The binder, a nanobody, covers a β-sheet face of small ribosomal subunit protein bS6 from Candidatus Glassbacteria, along with the loops beside it. The surface mixes hydrophobic side chains with charged ones. Every structure and outcome here comes from a structural model, so the effects are plausible predictions that no experiment has verified.

Target sequence: MKKYEIVLLLDPTIGDSDIEAAFESVLEILRGQGTEIIQSETLDWGKRKLAYPVKKKETAYYRIFRFNAKTQVIGEIERRLRIDERVLRSMIVLYDPDAEKPIKPAEAKE

Starting nanobody: DVQLQESGGGLVQAGGSLRLSCAASGSLEFFILVGWWRQAPGKEREFVARILVFEFTALADSVKGRFTISIDSAENTLALQMNRLKPEDTAVYYCFAAFFDQYWGQGTQVTVSS

Co-folded model of the target and the binder:
Amino acid sequence: MKKYEIVLLLDPTIGDSDIEAAFESVLEILRGQGTEIIQSETLDWGKRKLAYPVKKKETAYYRIFRFNAKTQVIGEIERRLRIDERVLRSMIVLYDPDAEKPIKPAEAKE
Amino acid sequence: DVQLQESGGGLVQAGGSLRLSCAASGSLEFFILVGWWRQAPGKEREFVARILVFEFTALADSVKGRFTISIDSAENTLALQMNRLKPEDTAVYYCFAAFFDQYWGQGTQVTVSS
Repeated sequence: MKKYEIVLLLDPTIGDSDIEAAFESVLEILRGQGTEIIQSETLDWGKRKLAYPVKKKETAYYRIFRFNAKTQVIGEIERRLRIDERVLRSMIVLYDPDAEKPIKPAEAKE
Repeated sequence: DVQLQESGGGLVQAGGSLRLSCAASGSLEFFILVGWWRQAPGKEREFVARILVFEFTALADSVKGRFTISIDSAENTLALQMNRLKPEDTAVYYCFAAFFDQYWGQGTQVTVSS
């Protein structure tokens, strides 16, 4: 088990009244892989501007979660998040700054 | 498309300081991760410093206490302040930004002489 951070950007069209349920539903993807979400360390950044528009969207709901998981499940979590229409972007990094690196710096297309 | 351009590299004596800057065509504060990597001759590119979601900084152990990373929102530049430079810091320094896609600058040479 290692500790990770995930930055989740969800579709702004979900709306303020539905966003909590949307995040919980996305978190079930992580839980389905046997992760332990550290709820006390969750950081909510609210709706923020994107670095550039994605699918004609200029904002997203930003939230950071920290969780414990086996390294073997990270790839599957990323694959499942990539196909979830609510998720504009996700980025998972180790919670060890000295080991951090971009997941796919070159060639880039998934 | 985001373009990154480094500046501020050069030749400096050991113990000296340099400040690197990276200008970006897109707003850096809205990227998920921005940072600096470096590559010495014959070695792989290695992590130096980054800012995650504009808030959470991290530095490699080899540069902690000597280097500082920051964003100047008004100028839209990412900076790396490098103090107490050592010959081991000699490398090409690359600006990096990640959001949906990943972007690298072309690099700026830093040479530290003894």

Residues are numbered sequentially along each chain, without an antibody numbering scheme. At the outset, the binder's CDR1 lies against target residues that include Lys49 to Ala51, CDR2 against Val7, Trp45 and Ile64, and CDR3 around Tyr52. Each candidate is built from the incumbent, the best design so far, and compared with it.

What happens when L52G removes a CDR2 side chain? Predicted binding is weaker. The binder's Leu52 rests on the target's Val7 and Val93, and with glycine the model finds no reliable pose. Glycine probably leaves that space unfilled while loosening the loop.

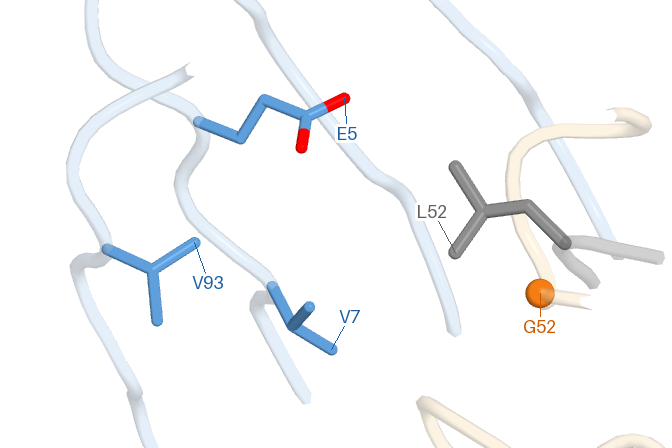
L52G near the target's Glu5, Val7 and Val93, with the old side chain gray, the new one orange and target residues blue. Here and below, any dashes link polar atoms that lie close in one sampled model; the text follows the consensus of the predictions, so the two can differ.

How does L52Q+F96R+F100P fare, changing CDR2 and CDR3 together? It ranks lower, and its placement is uncertain. The binder's Phe96 has no steady contact, but its Phe100 lies against the target's Tyr52 and Val54, with a backbone hydrogen bond to Tyr52. Proline lacks both the aromatic ring and a backbone NH, though no single substitution can be blamed.

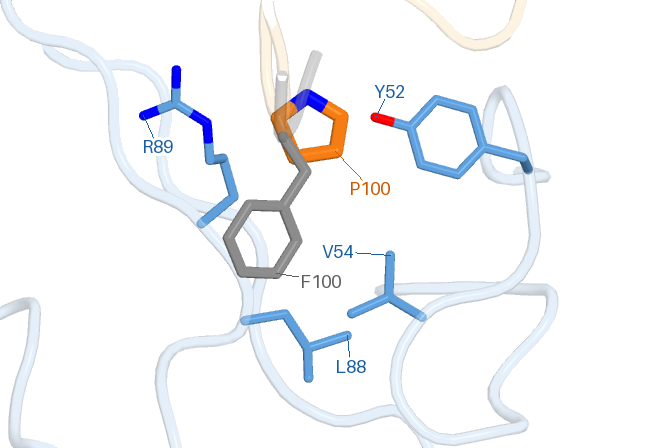
F100P, laid onto the earlier design's pose, near target Tyr52, Val54 and Arg89.

What of F30N+L52S+E55G, in CDR1 and CDR2? This candidate is expected to be a weaker binder, with no dependable pose. It shrinks three binder residues that touch the target: Phe30 on Lys49 to Ala51, Leu52 on the two valines, and Glu55 on Trp45. Their separate effects are unknown.

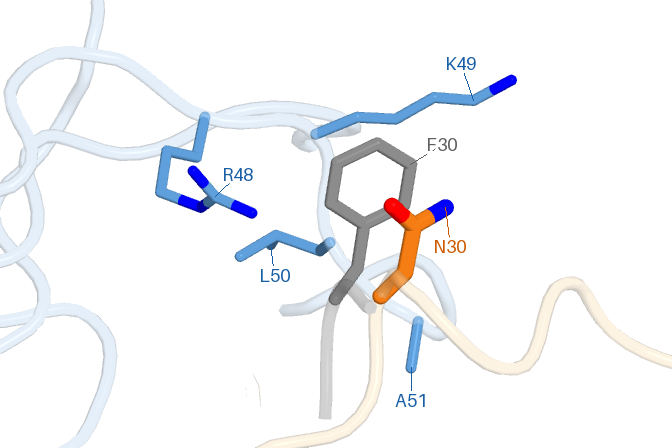
F30N beside target residues Arg48 to Ala51.

Does L59Y, in CDR2, make a difference? Predicted binding is about the same, and the incumbent stays. Leucine only grazes the target's Asp98, and tyrosine only grazes its Asp96 and Glu100, so the position seems too peripheral to matter much.

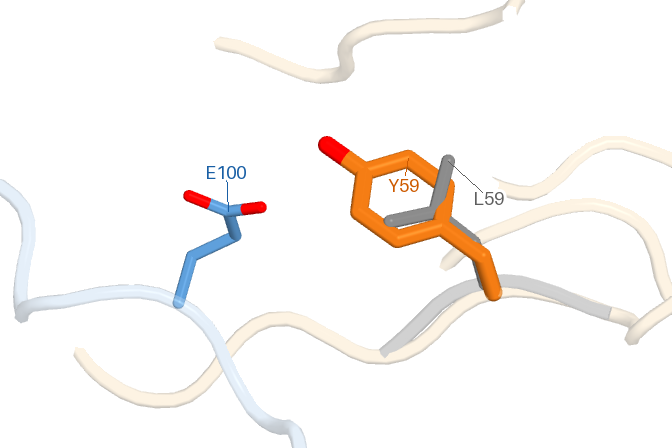
L59Y near target Glu100, with the old binder laid onto the new pose.

What does a larger ring in CDR1, F30W, do? It is predicted to weaken binding. The binder's Phe30 fits against the target's Lys49, Leu50 and Ala51, whereas the tryptophan version cannot be placed with confidence. The indole may be too bulky for this loop.

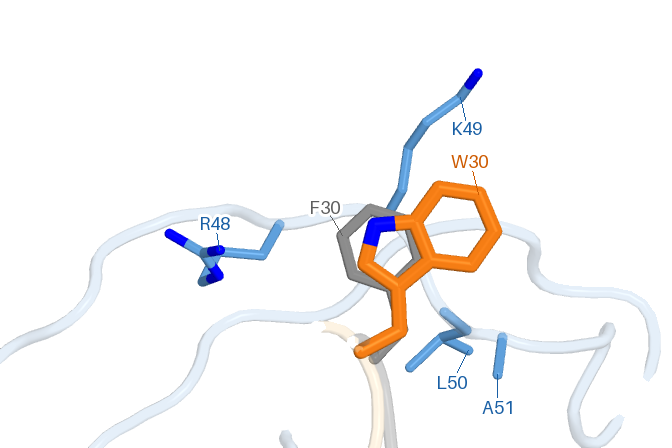
F30W beside target residues Arg48 to Ala51.

How does CDR3 respond to F96G+F99T+F100L? The candidate is predicted to bind more weakly and has no settled pose. The binder's Phe99 normally touches the target's Leu9, Leu50, Ala51, Tyr52 and Val54, with Phe100 alongside. Losing that aromatic surface is a likely cause, although the new glycine may contribute.

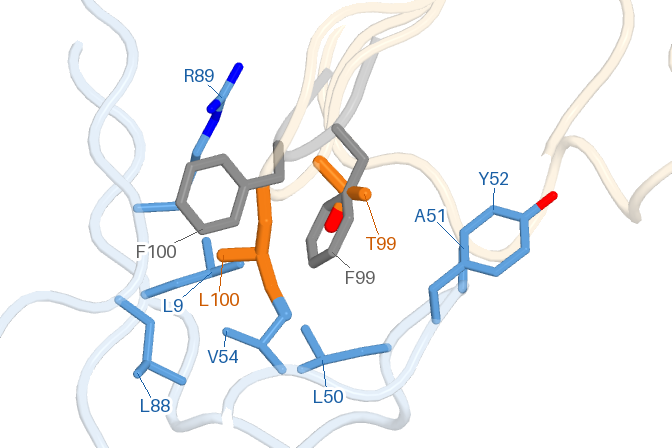
F99T and F100L among target Leu9, Leu50, Tyr52, Val54 and Arg89.

Where does F30N+L52R+V53F, in CDR1 and CDR2, stand? It ranks higher and becomes the incumbent. The pose shifts, and the binder's Arg52 forms a salt bridge with the target's Glu5, replacing leucine's hydrophobic contacts. Its Phe53 covers the target's Glu5, Val7 and Ile64, where valine touched Val7, Trp45 and Ile64. Its Asn30 hydrogen-bonds to the target's Arg48, as does the backbone of its Glu29.

Meanwhile, the binder's Ile32 and Leu33 lose their packing on the target's Met91. The new polar pairings plausibly outweigh this loss, but the credit belongs to the three substitutions together.

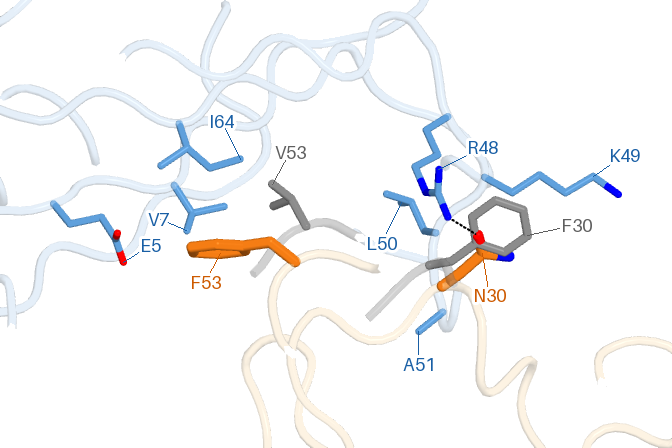
F30N and V53F with target Glu5, Val7, Arg48, Ala51 and Ile64.

What follows from A58K, in CDR2? Predicted binding is stronger, and the lysine is carried forward. Alanine sits against the target's Glu100, while lysine reaches the backbone of its Asp98 with a hydrogen bond. A positive charge should suit this acidic loop. The pose also shifts again, pairing the backbones of the binder's Ser27 and the target's Ala51, so the benefit may be partly indirect.

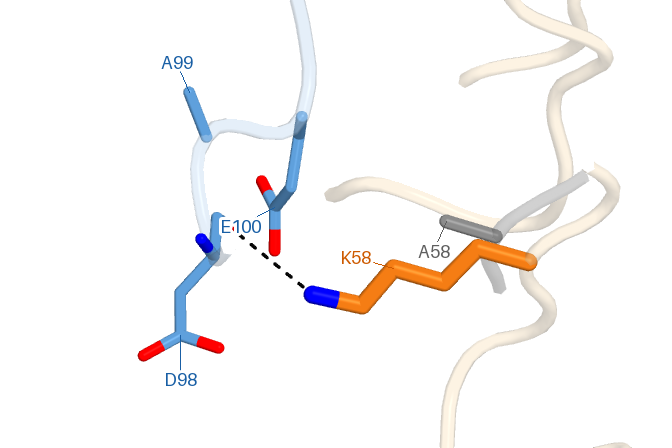
A58K beside target Asp98, Ala99 and Glu100.

How much can one extra methylene in CDR3, D101E, matter? The candidate is expected to be a far weaker binder. Aspartate makes both backbone and side-chain hydrogen bonds to the target's Tyr52. Glutamate gains a salt bridge with the target's Arg89 but loses the backbone bond, and the pairing of binder Ser27 with target Ala51 disappears too. A new salt bridge apparently need not repay a disturbed fit.

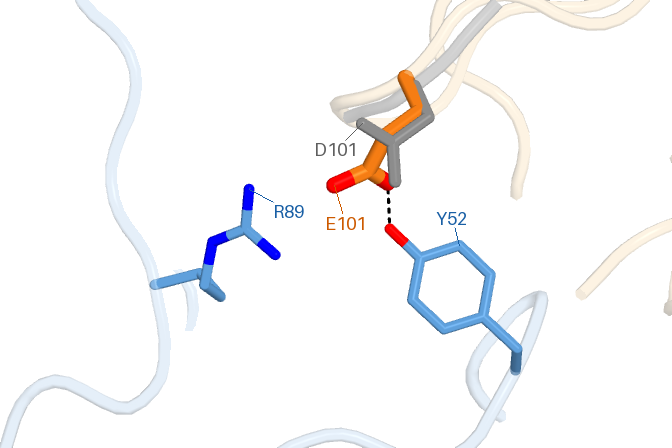
D101E with target Tyr52 and Arg89.

What about R52N, back in CDR2? It ranks far lower, with no trustworthy pose. Asparagine is too short and uncharged to reproduce the salt bridge with the target's Glu5. This isolated change suggests that the binder's Arg52 is important, even though it sits near the target's like-charged Arg66.

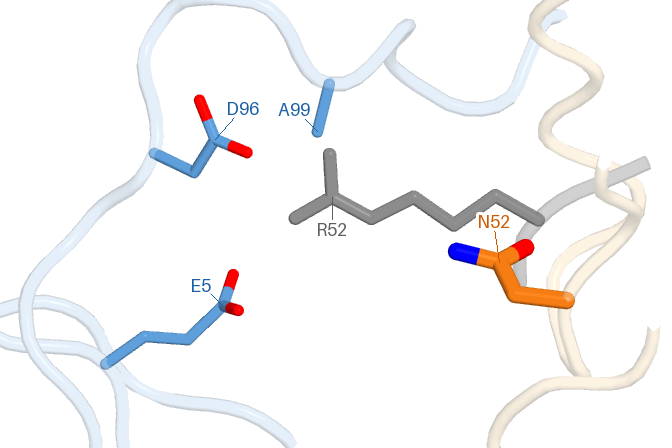
R52N near target Glu5, Asp96 and Ala99.

How does S27M play out in CDR1? It is predicted to bind more weakly. Serine nestles against the target's Ala51, backbone bonded to backbone, whereas methionine merely brushes Lys49 and Ala51. The binder's Phe31 also leaves the target's Tyr52. The longer side chain probably prevents the loops from approaching closely.

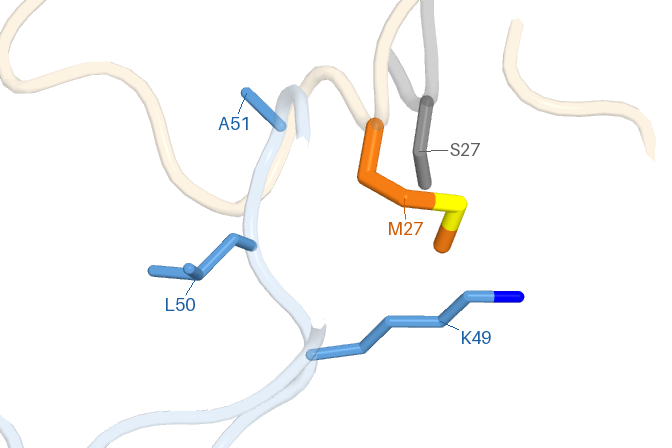
S27M beside target Lys49, Leu50 and Ala51.

What does reversing a CDR3 charge with D101K bring? Predicted binding is much weaker, and the model cannot settle on a pose. The aspartate that bonds to the target's Tyr52 is gone. Since glutamate keeps the charge and also fares badly, aspartate's short geometry is likely part of what matters.

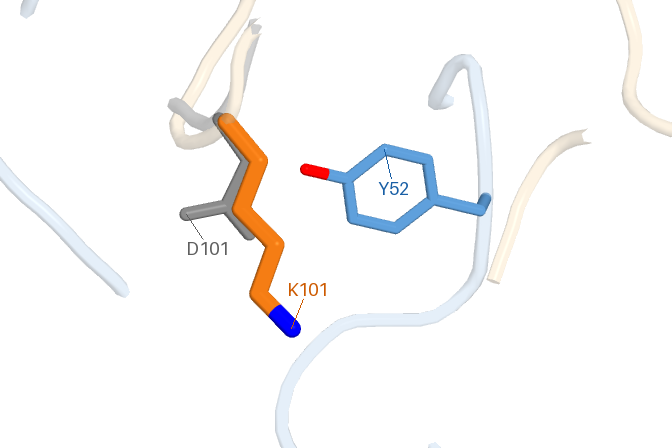
D101K, laid onto the earlier design's pose, beside target Tyr52.

What is the effect of A98F, also in CDR3? It is predicted to strengthen binding, giving a new incumbent. Alanine has no consistent contact, while phenylalanine lies against the target's Met91 and Pro102, presumably filling unused hydrophobic space. The binder's Phe99 gains a backbone hydrogen bond to the target's Tyr52, and its Lys58 trades a hydrogen bond to target Asp98 for simple packing.

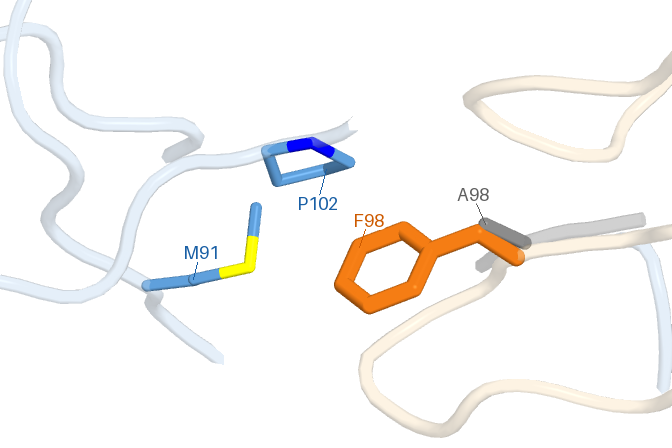
A98F with target Met91 and Pro102.

How does CDR1 take I32P? This candidate ranks lower. By now isoleucine only skims the target's Val7 and Met91, and proline only skims its Tyr62, so direct contacts explain little. Proline may reshape the loop, since the binder's Ser27 stops packing against the target's Ala51.

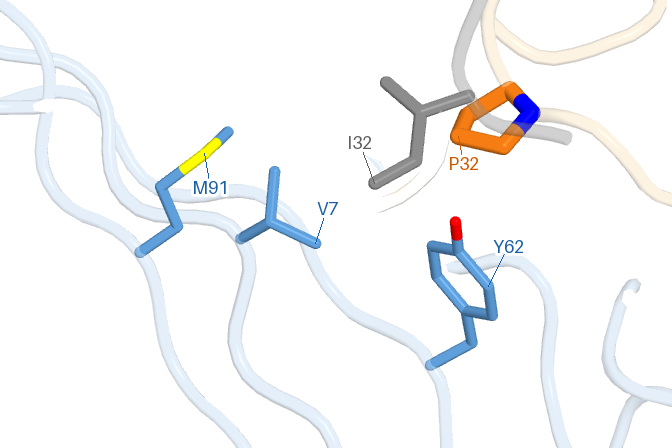
I32P near target Val7, Tyr62 and Met91.

What comes of N30Y+F96E+F99I, spanning CDR1 and CDR3? It is expected to be a much weaker binder. The binder's Tyr30 touches the target's Arg48 and Tyr62 but lacks asparagine's hydrogen bond. Its Glu96 scarcely meets the target's Lys101, which phenylalanine lay against. Its Ile99 reaches only the target's Tyr62, giving up Leu9 and Leu50 to Tyr52. CDR1's backbone bonds to the target's Ala51 and Arg48 vanish as well, and the damage cannot be assigned to one substitution.

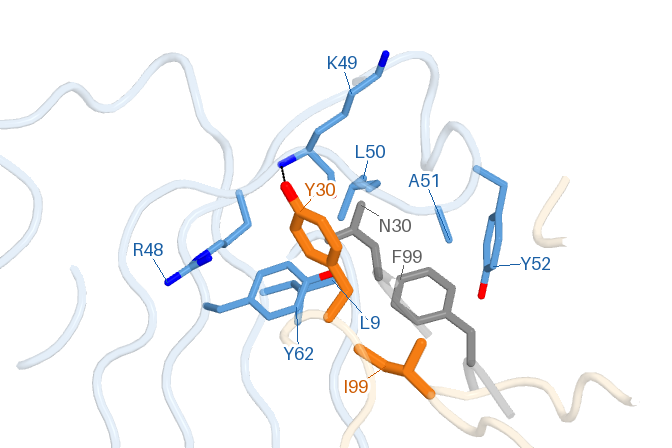
N30Y and F99I among target Leu9, Arg48, Leu50, Tyr52 and Tyr62.

What does F98W do in CDR3? Predicted binding is weaker. Tryptophan keeps phenylalanine's contacts with the target's Met91 and Pro102 and adds Lys101, so the contacts do not explain the drop. The larger ring may simply fit less comfortably.

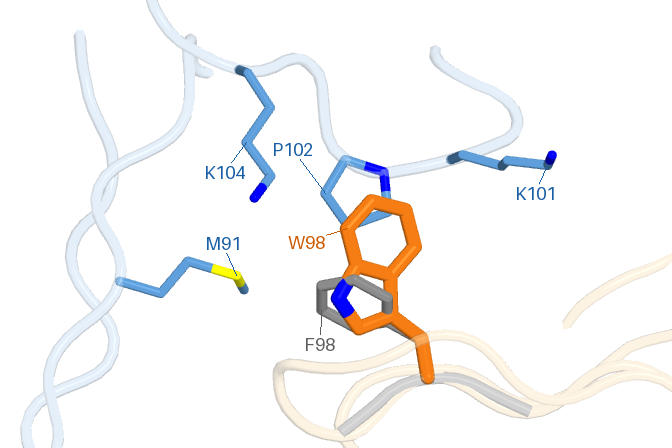
F98W with target Met91, Lys101 and Pro102.

The best design overall is F30N+L52R+V53F+A58K+A98F. It ranks far higher than the starting nanobody, and its interface is modelled with confidence.

Final nanobody: DVQLQESGGGLVQAGGSLRLSCAASGSLENFILVGWWRQAPGKEREFVARIRFFEFTKLADSVKGRFTISIDSAENTLALQMNRLKPEDTAVYYCFAFFFDQYWGQGTQVTVSS

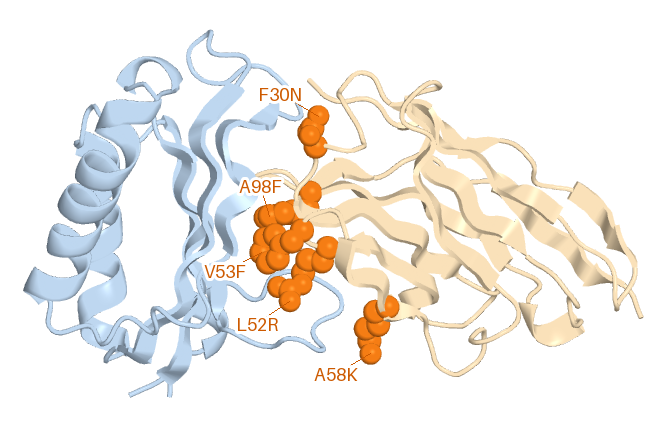
The final complex, with the target pale blue, the binder pale orange and side chains that differ from the start as orange spheres.

For this target, the predictions favor a long, positive side chain at binder position 52 to meet the target's Glu5, and lysine at 58 by the acidic loop around its Asp98. They favor phenylalanine at binder position 98, over the target's Met91 and Pro102. Binder phenylalanines at 53, 99 and 100 cover further hydrophobic surface around the target's Val7, Leu9 and Leu50, though none is tested alone. Along the target's Arg48 to Tyr52 loop, close approach and hydrogen bonding appear to count, with serine at binder position 27, aspartate at 101 and, as part of a combination, asparagine at 30.

The predictions disfavor short, neutral residues at binder position 52, tryptophan at 30 or 98, methionine at 27, proline at 32, longer side chains at 101, and stripping CDR3 of its aromatic rings.